# A minibinder for a bacterial MarR family regulator

The starting design was a 63-residue minibinder that lay with its second and third helices against the target, a bacterial transcriptional regulator of the MarR family. All structures and binding effects described here came from computer prediction, not from measurement in a laboratory.

Target sequence: MTKKGSSRGGLSGSAARVAEDPIGQRLQEISILTRQIERKLGEVLEVNATDLAAMEQLITHGPLTPGVLATQLGVTTAASTQITDRLERAGHVSRERHDADRRKVLVVPAMASVQRALAEMTPAFDDLEALFGQLSASERKVIERFLGQLVELYRAAVRPARSEE

Starting binder sequence: MPDFDKMSAEELIEYMKKKFGPPVKAWIEYFEEKVKDPKFPEETVRFYVKFFDKNYFFFKLLR

Folding the sequences together gives this model.
């Protein structure tokens, strides 16, 4: 059975070719699966997406004041306080007085919560490390170059439009 | 690979500074103050250094 016709109902030729390319299909699958992994981690910690983002900031960078946390999350100080209250009630963070300025409070991630997040993600990291280990040096160069170019395309796509002069 | 189980808290903090640098500045400052109290468990510093060393690639992605 042969299909003939013009464009596919409003898709551009480039969009259709990317969607049909096996590389494009893998990129779409990775995007979908990445969102599912994040949702699963939020379910394990019993936190919403915003509160998970706060935990990620604290785990990766370290204990932060609520003001700095608000800046990192792109939210108001009031919203940061509400996030911190929920996380503290859930046992994911504690508030500690800043040793150098006792009027300041640090939001400190609970070690047990960090350990739980790690336990959830460790099998995937171990599998990914093993996958990287299967690559030859030349394969690594090709893949790294392609992914580097892809990252730059994504960065350009998310940037605000520039004024042209 | 360093033997993290044989390193002192000070050695672990110095490793964090050299290996991970500015992205973990808040952790470094926190641990530098905490280790002044001898009751603070050295194992907490070791846990985080091992975590960052194993997950350095993911740590940079999670920003």
């Amino acid at each position: 059975m042969t299909k003939k016709g013009s464009s596919r109902g409003g898709l551009s030729g480039s969009a259709a070719r990317v969607a049909e390319d096996p590389i494009g299909q893998r990129l779409q699958e990775i995007s979908i699966l990445t969102r599912q992994i994040e949702r699963k981690l939020g379910e394990v910690l019993e936190v919403n997406a915003t509160d998970l983002a706060a935990m990620e900031q604290l785990i990766t960078h370290g204990p932060l004041t609520p003001g700095v946390l608000a800046t990192q999350l792109g939210v108001t100080t009031a919203a940061s306080t509400q996030i911190t209250d929920r996380l503290e009630r859930a046992g994911h963070v504690s508030r500690e007085r800043h040793d150098a300025d006792r009027r300041k409070v640090l939001v400190v991630p609970a070690m047990a919560s960090v350990q739980r997040a790690l336990a959830e993600m460790t099998p995937a990291f171990d599998d990914l490390e093993a996958l990287f280990g299967q690559l030859s040096a030349s394969e690594r160069k090709v893949i790294e170059r392609f992914l580097g170019q892809l990252v730059e395309l994504y960065r350009a796509a998310v940037r605000p439009a520039r004024s042209e002069e | 690979m360093p033997d993290f189980d044989k390193m002192s808290a000070e050695e672990l903090i110095e490793y964090m500074k050299k290996k991970f640098g500015p992205p973990v500045k808040a952790w470094i400052e926190y641990f530098e103050e905490k280790v002044k109290d001898p009751k603070f468990p050295e194992e907490t510093v070791r846990f985080y250094v091992k975590f960052f060393d194993k997950n350095y690639f993911f740590f940079k992605l999670l920003r």

On binder helix 2, W27 rested on the target loop from H61 to P63 and hydrogen-bonded to the backbone of target I59. Binder Y30 and K34 reached E96 on a target strand. Helix 3 laid a row of aromatic side chains, including F47, Y48, F51 and F58, along a largely hydrophobic target surface formed by M111, V114, L118, M121 and F125.

This design was the first lead. Each variant was made from the current lead and replaced it only by ranking better.

## 1. Positions 48 and 61

Changing Y to E at position 48 and L to I at position 61, both in helix 3, was predicted to be very harmful. Binder Y48 had rested against target V114, whereas E48 only grazed it and target M111. Binder I61 gained target F125, but F47 and F51 each lost a hydrophobic partner. A likely problem was the carboxylate, which is costly to strip of water beside a nonpolar surface.

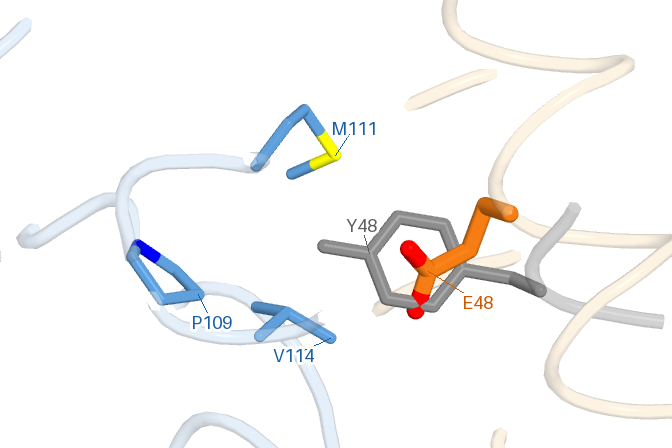
Y to E at position 48, with the old side chain in gray, the new one in orange and target P109, M111 and V114 in blue. The close-ups each come from a single predicted structure, whose polar contacts are dashed; only those that persist from model to model count as bonds in the text.

## 2. Positions 30 and 58

The variant with Y to F at position 30 and F to W at position 58 ranked worse. Lacking the hydroxyl, binder F30 lost the hydrogen bond to target E96, and it also left target L106. In helix 3, W58 kept target F125 but not M121. Either loss could have mattered.

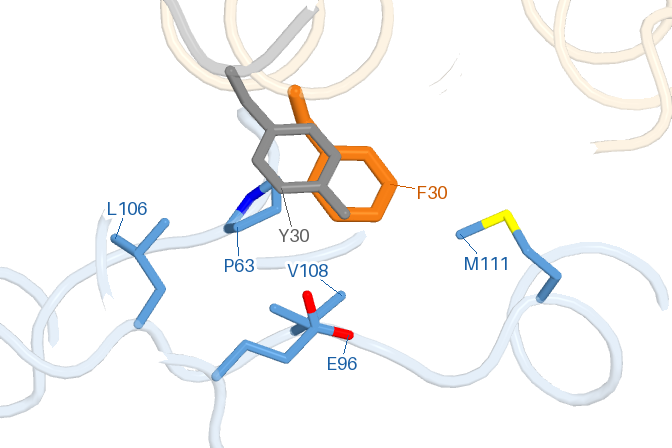
Y to F at position 30, with target P63, E96, L106, V108 and M111.

## 3. Positions 30 and 59

Y to S at position 30, paired with F to Y at position 59, came out far behind in the prediction. The binder could not be placed reliably, so its new contacts were unknown. Serine was probably too short to replace a ring spanning target P63, L106 and V108, although the hydroxyl added in helix 3, where F59 had met target T60, may also have contributed.

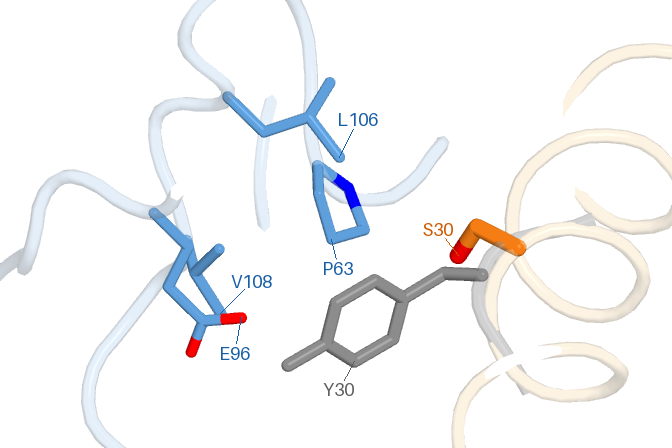
Y to S at position 30, overlaid on the earlier design's pose, with target P63, E96, L106 and V108.

## 4. Positions 23 and 47

Together, P to N at position 23 and F to M at position 47 were expected to reduce affinity. In the loop before helix 2, N23 kept the backbone hydrogen bond to target H61. Binder F47 had covered target M111, V114 and Q115, while M47 reached only Q115. Losing the broad ring, or proline's rigidity, may have outweighed a new contact between binder F51 and target F125.

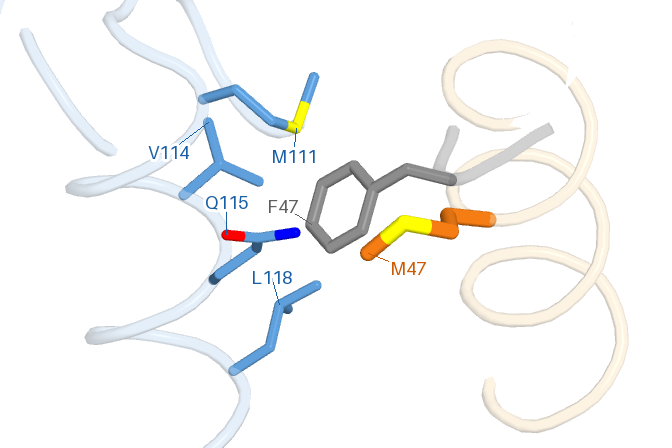
F to M at position 47, with target M111, V114, Q115 and L118.

## 5. Positions 26 and 33

Two helix 2 substitutions, A to P at position 26 and E to K at position 33, left the ranking about the same. Binder A26 had touched only target G62, and P26 added target H61 and L64. Lysine removed a negative charge close to target D99 but scarcely reached that residue. Lost packing on target L106 and I59 may have offset these gains, and the starting design remained the current lead.

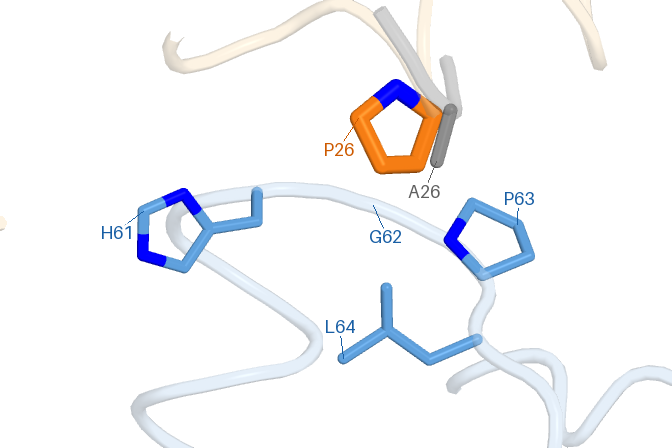
A to P at position 26, with target H61, G62, P63 and L64.

## 6. Positions 47 and 48

F to L at position 47 with Y to L at position 48 was predicted to be harmless, though no better. The leucines only brushed target Q115 and V114, and binder W27 and F51 stopped packing against target I59. The contacts did not explain this tolerance, but both rings appeared dispensable when their replacements were hydrophobic.

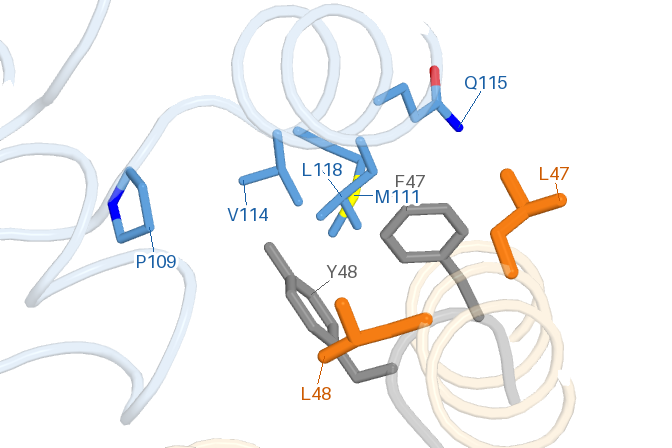
F to L at position 47 and Y to L at position 48, with target P109, M111, V114, Q115 and L118.

## 7. Positions 26 and 51

Combining A to P at position 26 with F to L at position 51 was predicted to improve binding. Proline again fitted against target H61, G62 and L64. Binder L51 gave up target I59, kept L118 and added V114 and Q115. Nearby, binder Y48 gained target M111, binder F52 gained target L118, and binder N55 hydrogen-bonded to target T122. Losses included the salt bridge from binder K54 to target D126.

The smaller leucine may have let helix 3 settle more favorably, though neither substitution was tested alone. Both were carried forward in the new lead.

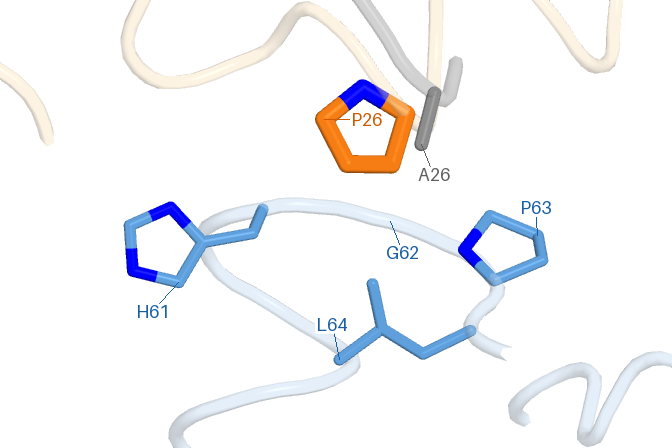
A to P at position 26, beside target H61, G62, P63 and L64.

## 8. Positions 30 and 48

With Y to W at position 30 and Y to E at position 48, the design ranked far worse than the current lead. Binder W30 lost target L106 but preserved the hydrogen bond to target E96. Binder E48 kept target M111 and lost V114. As in variant 1, a charge on this hydrophobic patch was a plausible cause.

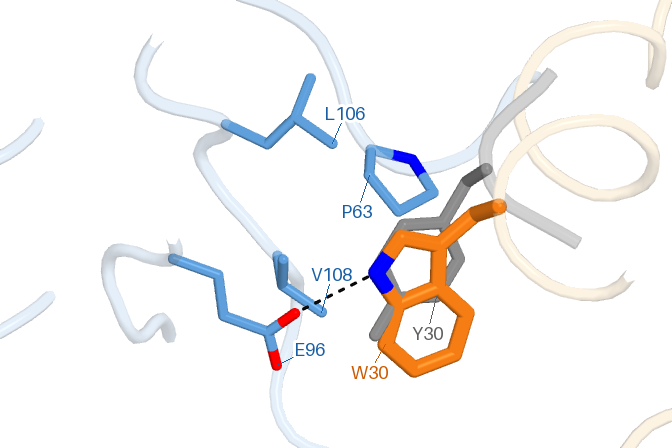
Y to W at position 30, with target P63, E96, L106 and V108.

## 9. Positions 23 and 51

P to N at position 23 and L to Y at position 51 were jointly predicted to impair binding. The backbone bond to target H61 again survived. Binder Y51 held only target L118, from which binder F52 and F58 both withdrew. A bulky ring may have disturbed the seating of helix 3, although N23 could have shared the blame.

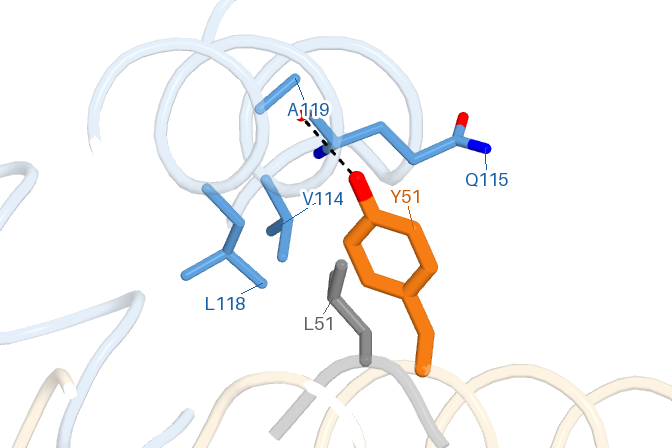
L to Y at position 51, with target V114, Q115, L118 and A119.

## 10. Positions 37 and 62

Changing D to P at position 37 and L to M at position 62 was expected to reduce affinity sharply. No dependable bound arrangement emerged. The old contacts offered little explanation: binder D37, in a loop, had no stable target partner, and L62, late in helix 3, only skimmed target T60. Proline may have distorted the connection between the two binding helices.

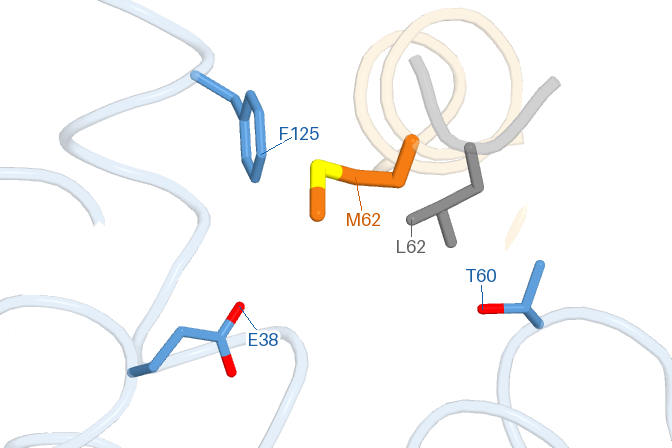
L to M at position 62, with target E38, T60 and F125.

## 11. Positions 51 and 55

L to M at position 51 plus N to F at position 55 came out about level in the prediction and was not kept. Binder M51 exchanged target V114 and Q115 for I59. Binder F55 traded the hydrogen bond to target T122 for packing across target L118, T122 and F125. Gains and losses around them seemed to balance.

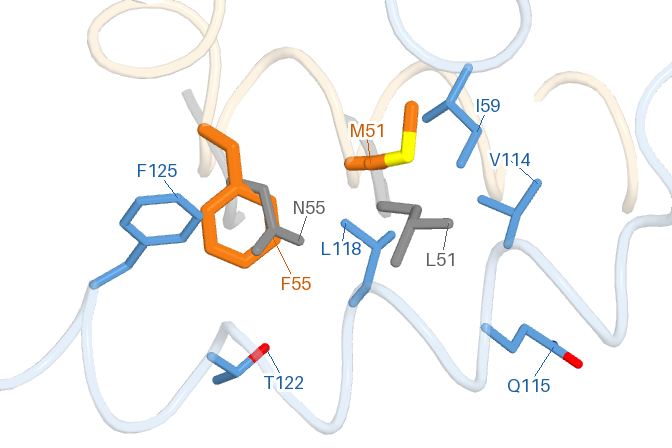
L to M at position 51 and N to F at position 55, with target I59, V114, Q115, L118, T122 and F125.

## 12. Positions 51 and 52

When L to M at position 51 came with F to T at position 52, the variant ranked worse. Binder M51 retained only target L118, and the small, polar T52 lost the hold that phenylalanine had on that same residue. Binder Y48 also left target V114. Thinner hydrophobic coverage was the likely cost.

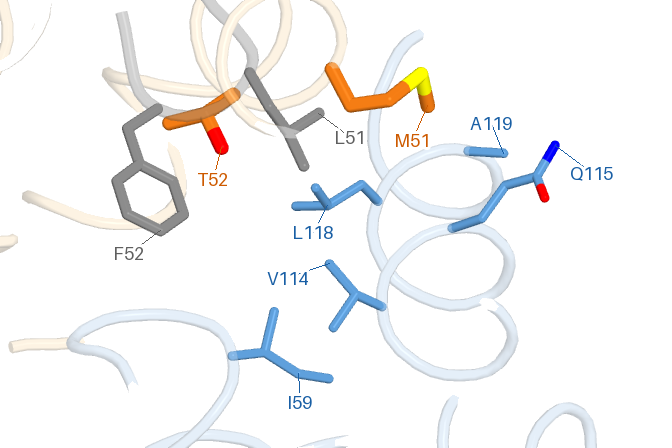
L to M at position 51 and F to T at position 52, with target I59, V114, Q115, L118 and A119.

## 13. Positions 24 and 59

V to H at position 24 and F to H at position 59 came out behind in the prediction. In the binder loop, where valine had made only glancing contact, H24 hydrogen-bonded to the backbone of target T60. However, binder H59 lost most of phenylalanine's packing against target T60 and L118. The new polar bond apparently did not repay that loss.

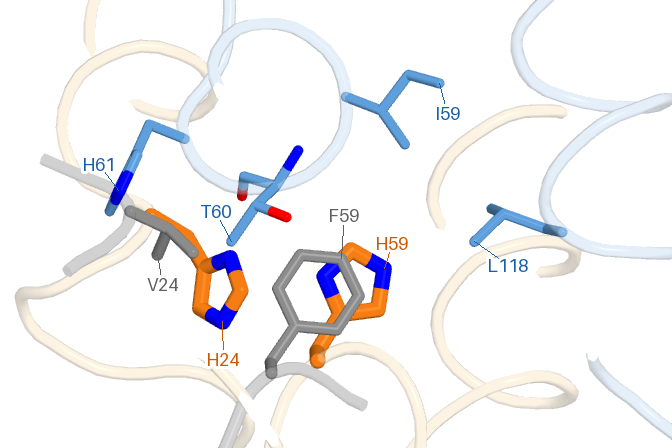
F to H at position 59 and V to H at position 24, with target I59, T60, H61 and L118.

## 14. Positions 27 and 30

W to L at position 27 together with Y to K at position 30 was predicted to impair binding severely. The binder's placement became uncertain. In the current lead, both rings had lain against target P63 and supplied hydrogen bonds. Leucine's side chain cannot donate such a bond and lysine has no flat face, so helix 2 probably lost its anchor.

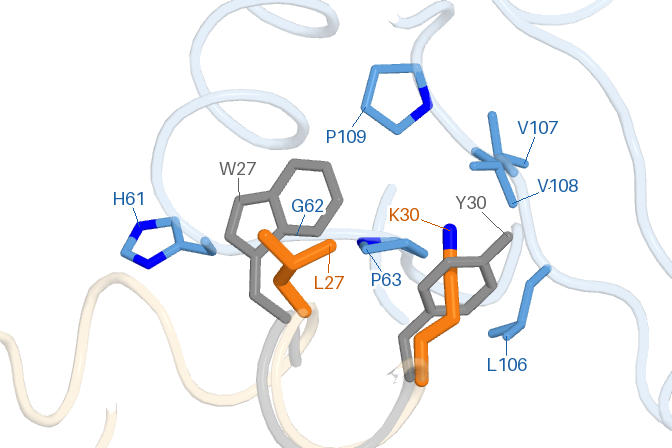
W to L at position 27 and Y to K at position 30, overlaid on the earlier design's pose, with target H61, G62, P63, L106, V107, V108 and P109.

## 15. Positions 30 and 33

Y to W at position 30 and E to R at position 33 were together expected to enhance affinity. Binder W30 kept target P63, V108 and the hydrogen bond to E96. Binder E33 had lacked a lasting contact in the current lead, whereas R33 formed a salt bridge with target E96 and lay against target D99. Binder W27 also gained target V114.

Arginine's long, positive side chain plausibly suited this acidic patch, which lysine had hardly reached in variant 5, but its effect could not be separated from tryptophan's. This variant became the current lead.

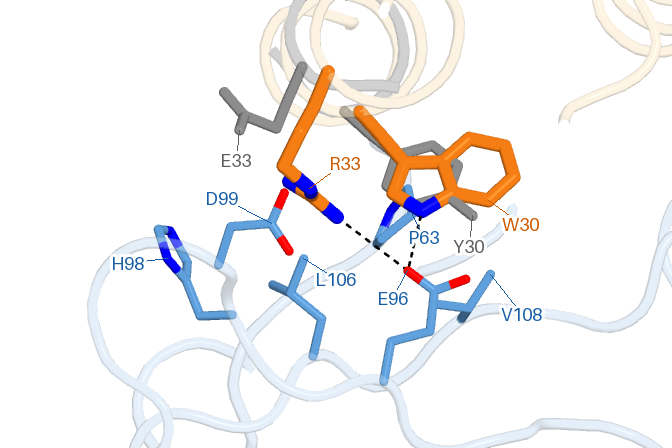
Y to W at position 30 and E to R at position 33, with target P63, E96, H98, D99, L106 and V108.

## 16. Positions 30 and 57

W to F at position 30 with F to V at position 57 was predicted to be harmful. In helix 3, V57 still touched target F125 and E129, while F30 in helix 2 lost target E96 entirely. This echoed variant 2 and suggested that the hydrogen bond mattered, though the smaller valine may have cost something too.

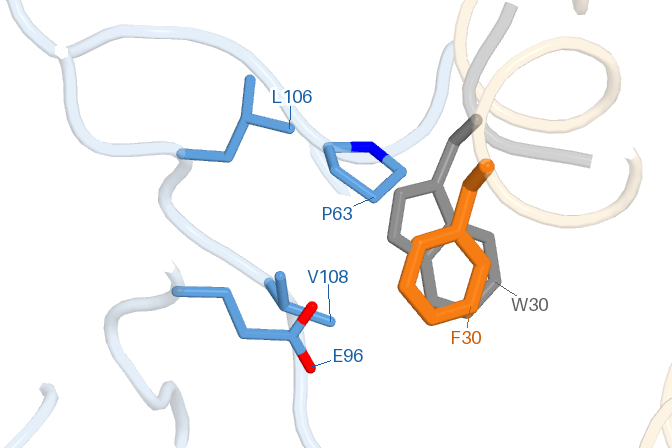
W to F at position 30, with target P63, E96, L106 and V108.

## The final design

Variant 15 was the best overall and ranked far better than the start, with a confidently predicted interface. It carried A to P at position 26, Y to W at position 30, E to R at position 33 and F to L at position 51.

Final binder sequence: MPDFDKMSAEELIEYMKKKFGPPVKPWIEWFERKVKDPKFPEETVRFYVKLFDKNYFFFKLLR

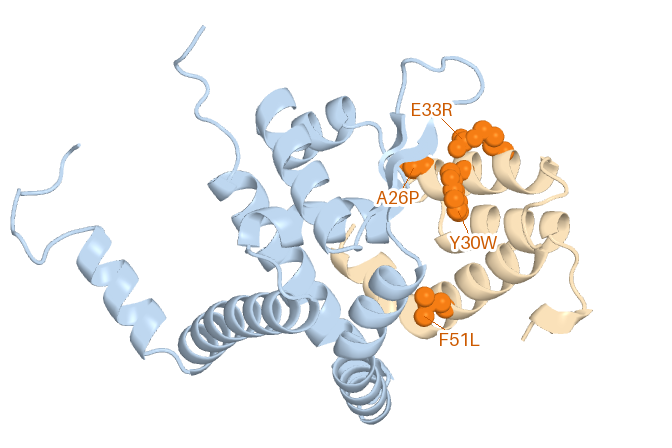
The whole final complex, with the target in pale blue, the binder in pale orange and side chains that differ from the start as orange spheres.

## What this target wants from a binder

Because substitutions came in pairs, preferences at single positions remained inferences. On helix 2, the predictions favored P26 and W27 against the target loop around G62. At position 30 they favored a ring able to donate a hydrogen bond, tryptophan or tyrosine, with binder R33 and K34 supplying positive charge beside target E96.

On helix 3, they favored hydrophobic coverage of the target from M111 to F125: leucine at 51 and phenylalanine at 52, 58 and 59. Positions 47 and 48 tolerated a pair of leucines. Position 55 accepted either a hydrogen-bonding asparagine or, alongside M51, phenylalanine.

The predictions disfavored variants with glutamate at 48, tyrosine at 51, more polar residues at 52 or 59, asparagine at 23 or proline at 37. They also disfavored phenylalanine at 30 and, far more strongly, variants that removed the ring at 30 or the rings at both 27 and 30.